The starting design is a 65-residue minibinder built from a helix and a small β-sheet. It lies against a ketopantoate reductase C-terminal domain-containing protein from Streptomyces, with one of its strands paired to a strand of the target. Every structure and outcome described here is computed, and none has been measured.

Target sequence: MPEGPLADRFAALLSGSGLQVHRVPDFTTAVWRKLFTNLAANPLTALLQQRMGVFADPGMARLSRDLLREAVAVAGAEGADLGAEDIARTLELYAAAPPDGGSSMLYDRLAGRPLEHEFITGAVVRAGERHGIATPLNGMLLTLLRAVDRDLRAGRA

Starting binder sequence: SLPELLSEQYDKTMAISRDNGINEVYLVPESKDILVVIFLDPRTGRLKYTITIDAKKETVKVKKY

Folding the sequences together gives this model.
Amino acid sequence: MPEGPLADRFAALLSGSGLQVHRVPDFTTAVWRKLFTNLAANPLTALLQQRMGVFADPGMARLSRDLLREAVAVAGAEGADLGAEDIARTLELYAAAPPDGGSSMLYDRLAGRPLEHEFITGAVVRAGERHGIATPLNGMLLTLLRAVDRDLRAGRA
Amino acid sequence: SLPELLSEQYDKTMAISRDNGINEVYLVPESKDILVVIFLDPRTGRLKYTITIDAKKETVKVKKY
């Protein structure tokens, strides 16, 4: 992974700032890593209208892992540096989350706001299409989220 | 000077973070002399700002997306 003394110097300046500083090799990895932690929690909590405690269920954890595996595959095809360690870290974050906490997509649904599903789940599906990589689980979530969004946009929620 | 340039970009980084509610940054070493500081939407990962620091030319470019 390329690193440089300029990045080292600036990271050092930021170390006492309170900001979380990520050292990444490229833009693509930065984007995918940031998106990654939201890929299962946001759609699943929004579709179920449930809080993060749902991820204590082993079936929900397994579904989350499978959704994230699809994302790792397409992110890798785009050149992002993601792998199994990113999946494990994300599942640990879900397990450690306050069980009564929601996701931003859940809160958007409850408030009747746009879900931003095209920029989250849609990013995975479109990357899969560009690279000829199947993303059937994310595709299913995207289809369901689009149906919810159409209902919200019509003002009938 | 480079230390002064970096100090100014520290201040800019903190201002962008504060003004947009973004509490993390991504550092990309584009080359030995060029660093890009990236601010991403905390939900979607969409690009919000970049600060590109050219240490050799001692120039900075700030872009809002």

The binder's helix rests on a target helix bearing Leu6, Phe10, Leu13 and Leu14. Binder residues Asn23, Val25 and Leu27 form backbone hydrogen bonds with target Gln20, His22 and Val24. The binder's second strand reaches across to target Phe27, Ala30, Val31 and Lys34, and the loop that follows places binder Arg43 near target Ser104, Asp108 and Glu116. This design is the first running best.

The first variant carries Q9L, in the binder's helix, and its predicted binding outlook is neutral. Gln9 lies against target Phe10, and leucine does the same. Binder Thr13 and Leu27 also come to touch that ring, while the helix gives up contacts with target Leu6 and Ser17. An aliphatic side chain is a natural partner for phenylalanine, but the carbon stem of glutamine may already supply what is useful here. Gln9 stays.

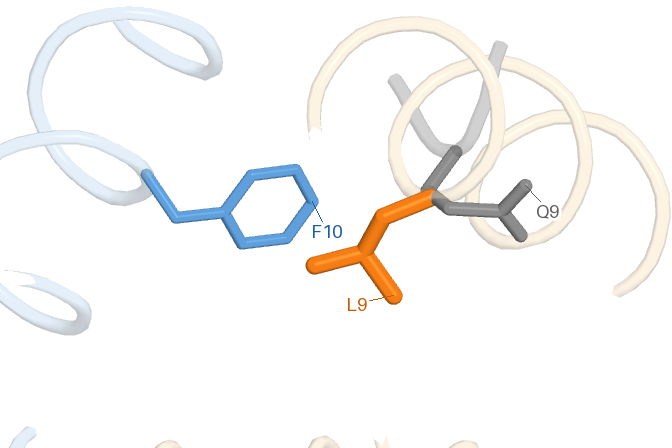
Q9L beside target Phe10, with the old side chain in gray, the new one in orange and the target's residues in blue. Here and below, any dashes link polar atoms that lie close in one sampled model; the text goes by what most predictions agree on, which may be fewer bonds.

Computed binding strength for the Y10F variant is about level with the running best. Binder Tyr10, the next residue along the helix, covers target Leu13, Leu14 and Ser17, and phenylalanine keeps all of these neighbors. Since the swap removes only the hydroxyl, that group appears to contribute little on this largely nonpolar patch. With nothing gained, the tyrosine remains.

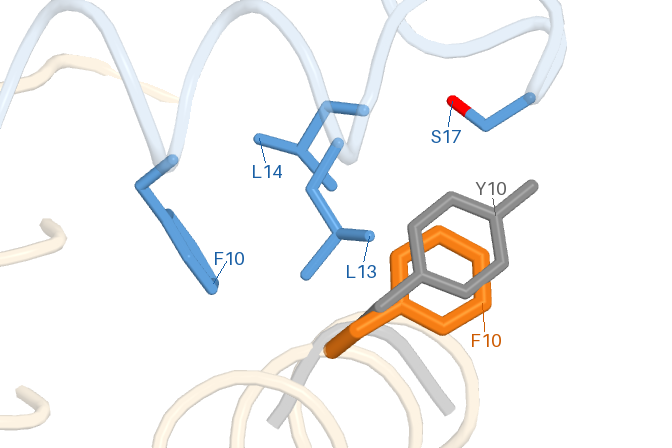
Y10F with target Phe10, Leu13, Leu14 and Ser17.

With D33Y in the loop between its first and second strands, the binder is predicted to be on par with the running best. Asp33 only grazes target Leu6, and tyrosine, for all its extra surface, does no more. A ring could in principle cover a leucine, but this position seems too peripheral to bring them together. The swap is not kept.

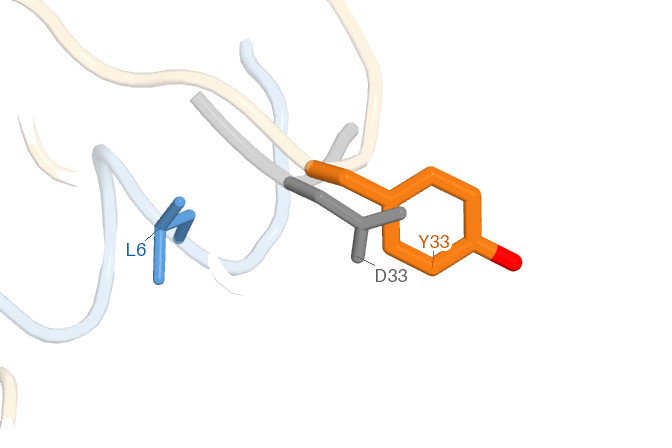
D33Y near target Leu6.

Under E30A, predicted binding persists essentially unchanged. Binder Glu30, in the first strand, has no lasting contact with the target, and neither has alanine. Removing the charge and most of the side chain therefore takes nothing evident from the interface. The running best keeps its glutamate.

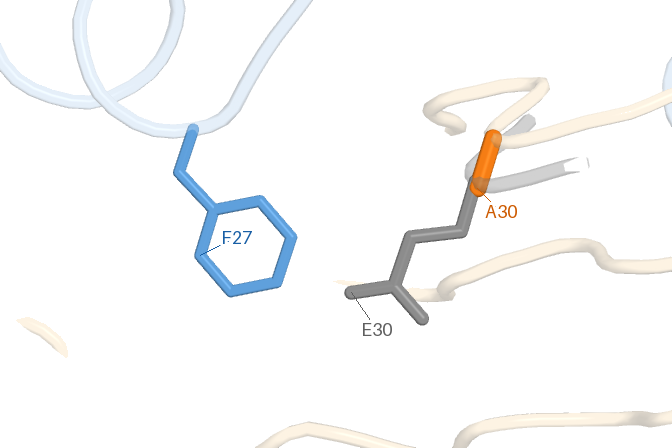
E30A with target Phe27.

The modelled interface after T50V is plausibly as stable as before. Thr50, in the binder's third strand, makes no consistent contact with the target. Valine has nearly the same shape, with a methyl in place of the hydroxyl, and it does touch target Phe27. Meanwhile binder Thr44 loses contact with target Ile120. The new pairing is chemically suitable but brings no net benefit, and Thr50 is retained.

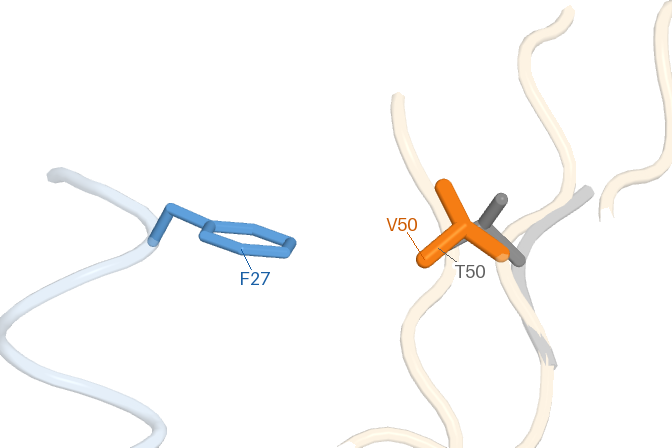
T50V beside target Phe27.

With R43Y in the loop after the second strand, the binder's hold on the target is expected to tighten. Arg43 forms salt bridges with target Asp108 and Glu116 and a hydrogen bond with Ser104. Tyrosine gives up these bonds, yet it still lies against Ser104 and Glu116 and adds contact with target Met105 and Ile120. It also hydrogen-bonds to Asp108 and to the backbone of Met105. The binder's backbone bond to target Asn38 survives, although Thr44 no longer touches Ile120.

Acidic neighbors might seem to call for arginine, but salt bridges carry a cost, because both charges must shed water to meet. Tyrosine probably suits this mixed site by covering nonpolar surface with its ring while still offering a polar tip. The R43Y variant becomes the running best.

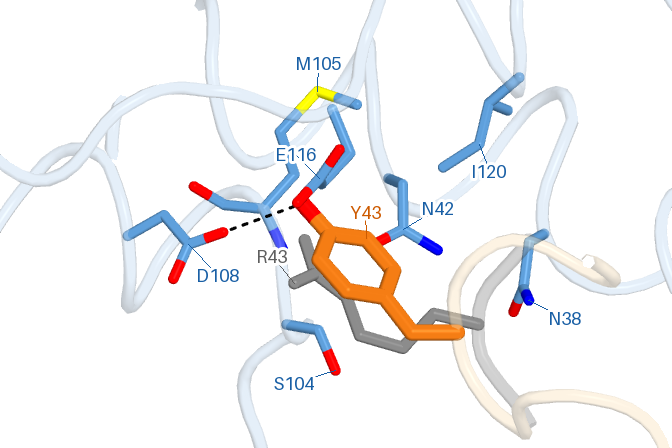
R43Y among target Asn38, Ser104, Met105, Asp108, Glu116 and Ile120.

For V37W, in the binder's second strand, the predicted outlook is negative. Val37 sits against target Phe10, as does the tryptophan that replaces it. Binder Leu27 now touches the ring too, but binder Leu6 loses both target Leu6 and Phe10. The bulky indole may crowd a space shared by the binder's helix and sheet, disturbing the helix's fit. Valine is also well suited to a β-strand, and it stays.

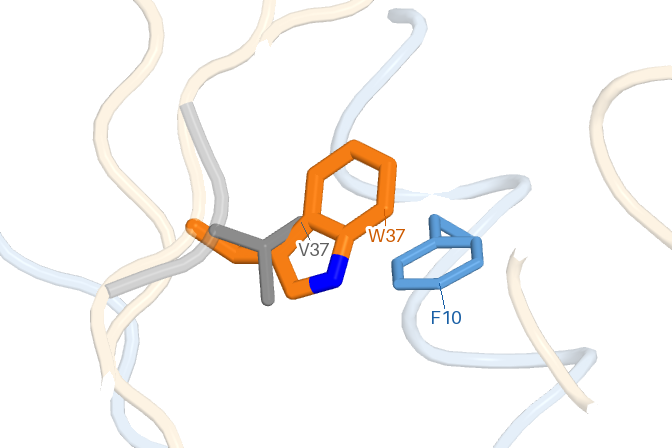
V37W against target Phe10.

Binding strength for the I34M variant is predicted to match that of the running best. Ile34, early in the binder's second strand, brushes target Leu6, and the longer, more flexible methionine is just as marginal. A new contact between binder Lys32 and target Pro5 makes no apparent difference. The swap is set aside.

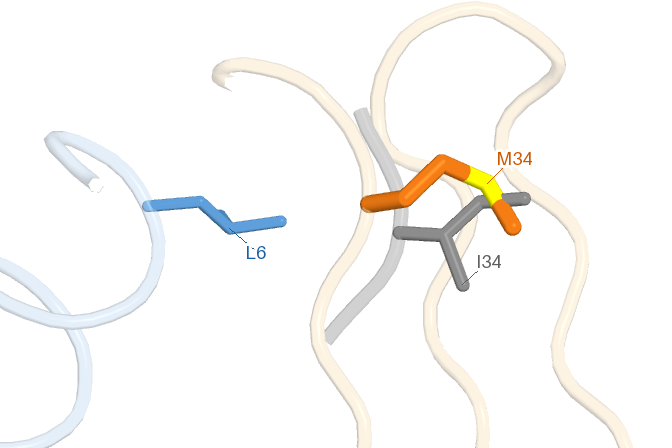
I34M near target Leu6.

N23I is predicted to make a far poorer binder than the running best. Binder Asn23 occupies the loop leading into the first strand, where its backbone hydrogen-bonds to that of target Gln20. With isoleucine, the computation yields no reliable placement of the binder, so new contacts cannot be described. A backbone bond might seem indifferent to the side chain, but asparagine readily adopts turn conformations that β-branched isoleucine resists. The swap may therefore distort the entry to the paired strand, though this is only an inference. Asn23 is kept.

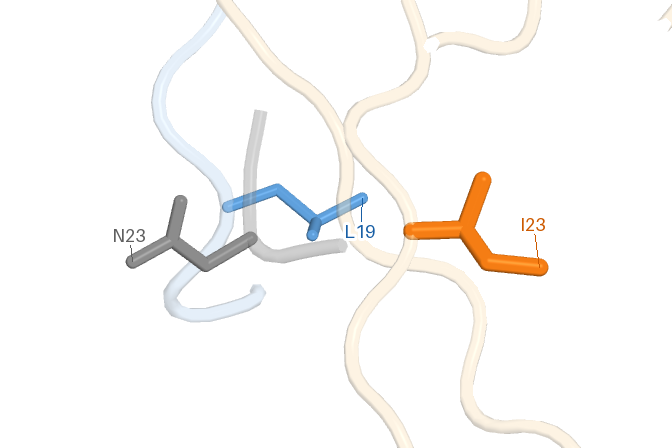
N23I near target Leu19, with the variant laid onto the earlier design's pose.

With Y26I, in the binder's first strand, predicted binding deteriorates. In the running best, Tyr26 spans target His22 and Val24 on the strand and Ala30 and Lys34 on the adjacent helix. Isoleucine reaches only Val24 and Ala30. Nearby, binder Glu24 stops lying against Lys34, and binder Leu40 loses Ala30. Although isoleucine favors strands, it seems too short to replace a broad ring that bridges these parts of the target. The tyrosine stays.

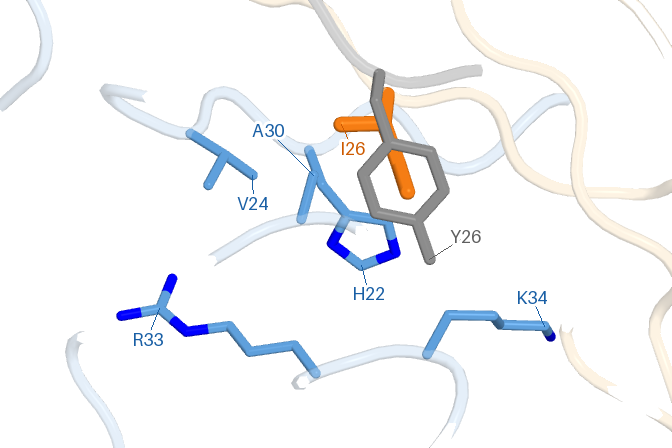
Y26I with target His22, Val24, Ala30, Arg33 and Lys34.

After Y43W, the modelled interface is much less stable. Tryptophan in this binder loop keeps the backbone bond to target Asn38 and the contact with Ser104. It loses tyrosine's contacts with target Met105, Glu116 and Ile120, along with the hydrogen bonds to Asp108 and the Met105 backbone. Being aromatic is evidently not enough. The wider indole probably cannot settle where the phenol does, and it has no hydroxyl at its tip. Tyr43 remains.

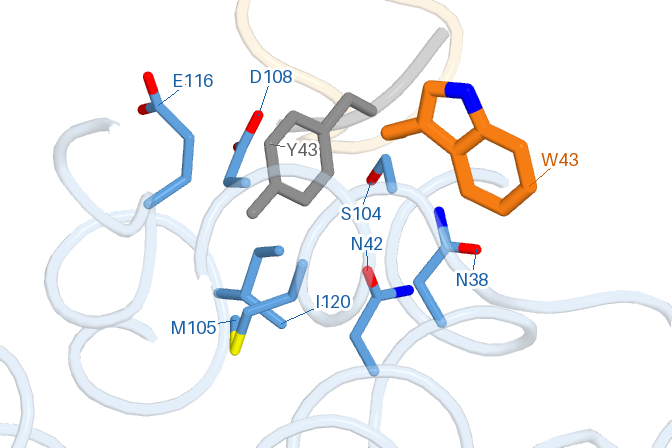
Y43W among target Asn38, Ser104, Met105, Asp108, Glu116 and Ile120.

If Y43A is made instead, the binder's hold is expected to loosen. Of tyrosine's interactions, alanine retains only the backbone bond to target Asn38. Binder Thr44 regains target Ile120, but binder Tyr26 loses target Lys34, and binder Asp41 comes close to the like charge of target Glu116. The predicted penalty is plain, though smaller than with tryptophan, which suggests that leaving this site empty costs less than filling it with the wrong shape. Tyrosine is again kept.

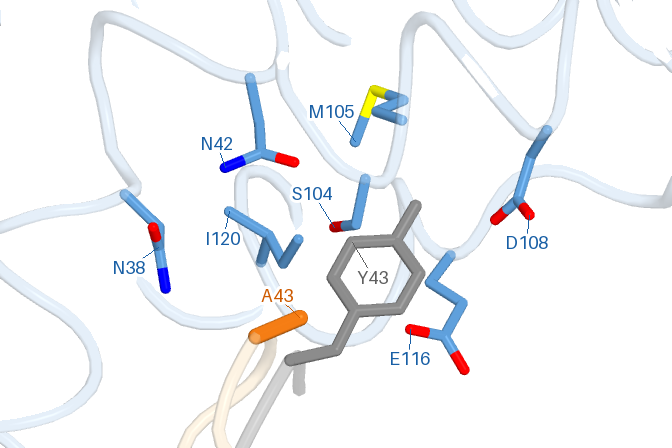
Y43A with target Asn38, Ser104, Met105, Asp108, Glu116 and Ile120.

The predicted outlook for E24V, in the binder's first strand, is strongly negative. Glu24 lies along target Gln20, His22 and Lys34, forming a hydrogen bond with the histidine and a salt bridge with the lysine. Valine touches only Gln20. Binder Tyr26 also loses Lys34, and the helix contacts shift around target Leu6, Phe10 and Ser17. A short nonpolar side chain can replace neither the reach nor the charge of glutamate, which may also help hold the lysine against Tyr26. Glu24 stays.

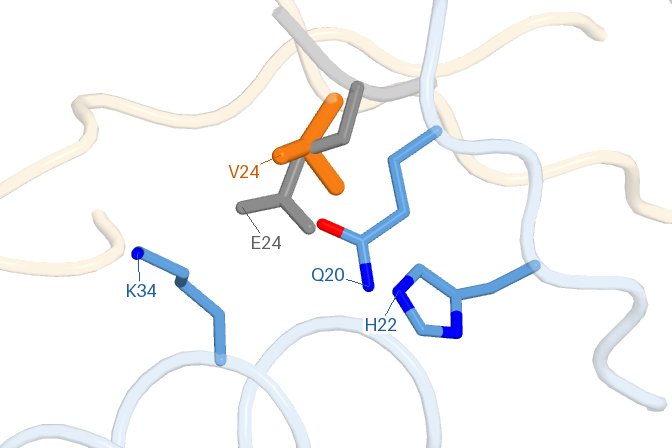
E24V with target Gln20, His22 and Lys34.

Computed binding strength for the A55I variant is roughly that of the running best. Ala55, in a binder loop, touches target Leu6, and the larger isoleucine finds no further partner. Binder Tyr10 and Leu27 pick up target Phe10, while the helix loses contacts with target Leu6 and Ser17. There appears to be room for extra bulk here but little use for it, and the swap is not adopted.

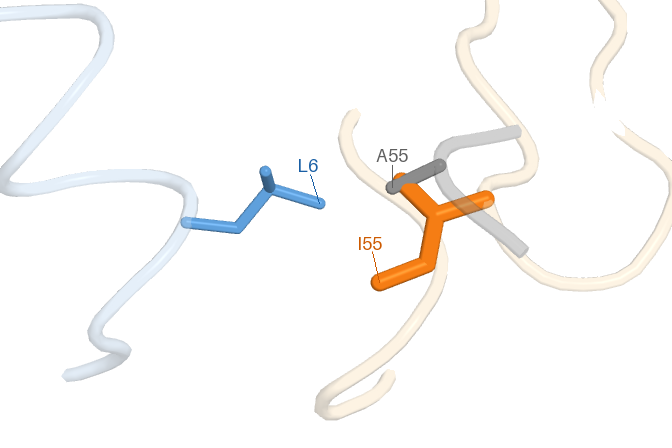
A55I beside target Leu6.

With L40F in its second strand, the design is predicted to be a better binder than the running best. Leu40 rests on target Ala30, Val31 and Lys34, and phenylalanine has the same partners. Its larger, flatter surface may cover the small helix side chains and the lysine's carbon stem more fully.

The surroundings adjust as well. Binder Pro42 and Tyr43 lose their backbone bonds to target Lys34 and Asn38, respectively, and Tyr43 gains hydrogen bonds to target Ser104 that involve backbone atoms. Binder Glu24 no longer lies against Lys34 but keeps the salt bridge, and binder Leu27 gains target Phe10. The contacts do not reveal whether the ring itself or this resettling matters more. L40F joins R43Y in the running best.

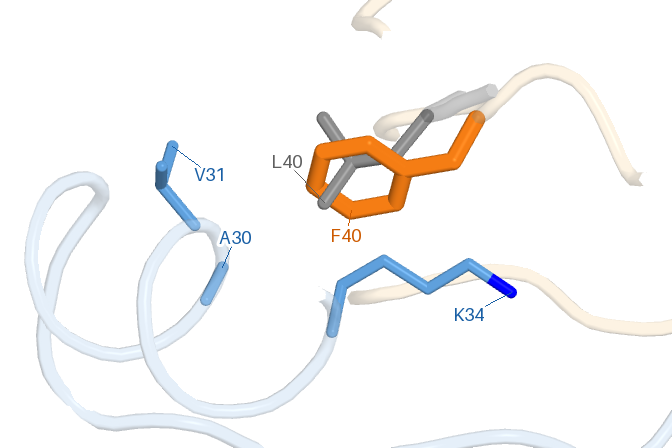
L40F against target Ala30, Val31 and Lys34.

Relative to this new running best, predicted binding with Y10W is little changed. Binder Tyr10 now covers target Leu13 and Leu14. Tryptophan does likewise and adds a hydrogen bond to the backbone of Leu13. Binder Leu6 trades target Phe10 for Leu13, and binder Ser17 loses target Leu19. Since tyrosine, phenylalanine and tryptophan fare alike, this patch seems indifferent to which ring covers it. Tyr10 is retained.

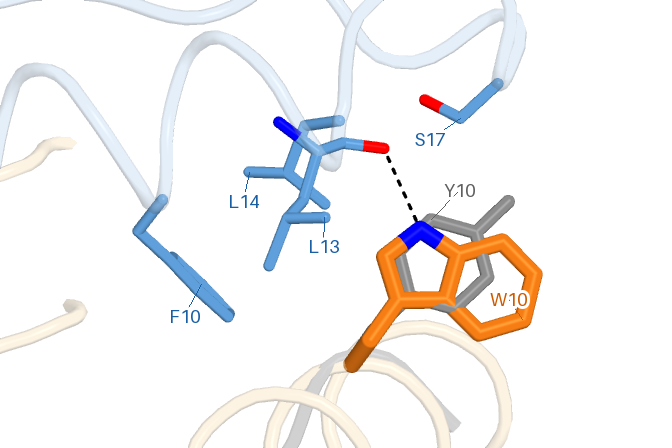
Y10W with target Phe10, Leu13, Leu14 and Ser17.

After L6F, in the binder's helix, the modelled interface is about as stable as before. Binder Leu6 meets target Leu6, Arg9 and Phe10, and phenylalanine meets the same residues, while binder Ser17 loses target Leu19. The swap that helps at position 40 brings no advantage here, perhaps because leucine already covers the available surface. It is not carried forward.

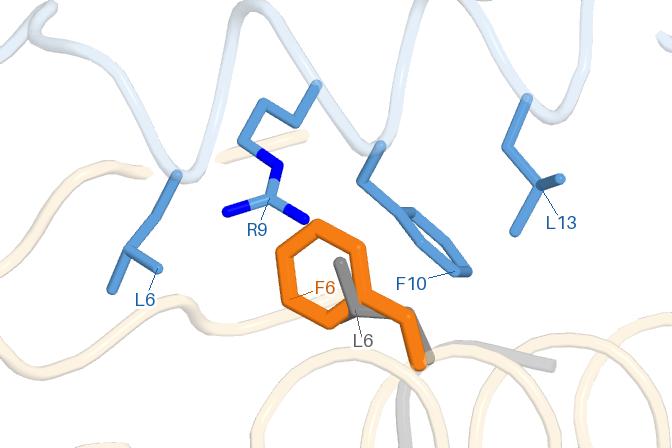
L6F against target Leu6, Arg9, Phe10 and Leu13.

The best design overall carries R43Y and L40F. It is predicted to bind far better than the starting design, and its interface is modelled with confidence.

Final binder sequence: SLPELLSEQYDKTMAISRDNGINEVYLVPESKDILVVIFFDPYTGRLKYTITIDAKKETVKVKKY

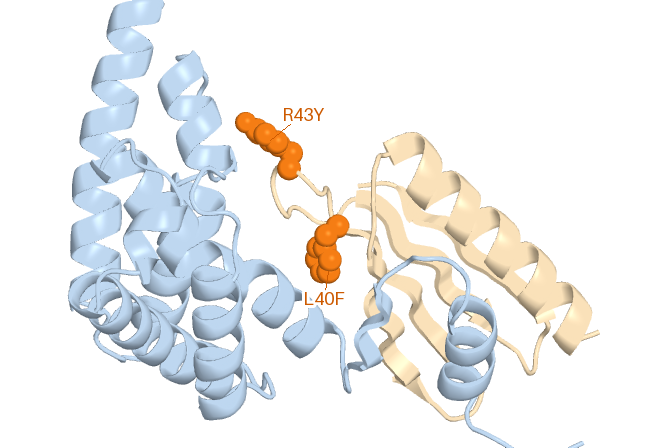
The whole final complex, with the target in pale blue, the binder in pale orange and the side chains that differ from the start as orange spheres.

For this target, the predictions favor a binder that pairs its backbone with the strand from Gln20 to Val24 and supports that pairing with well-matched side chains. On the binder, they favor asparagine at position 23 for the entry to the strand, glutamate at 24 to engage target His22 and Lys34, and a broad ring at 26 to bridge the target's strand and helix. Phenylalanine is preferred over leucine at 40, facing target Ala30, Val31 and Lys34. Tyrosine is the best residue tried at 43, where in the final model it hydrogen-bonds to target Ser104, Asp108 and Arg113.

Over the target's Phe10 helix, the predictions accept leucine or phenylalanine at binder position 6 and any of the tested aromatic residues at 10, but prefer compact valine at 37. The swaps at 9, 30, 33, 34, 50 and 55 offer no computed gain. The predictions advise against β-branched nonpolar replacements at 23, 24 and 26, against tryptophan at 37 or 43, and against trimming 43 to alanine.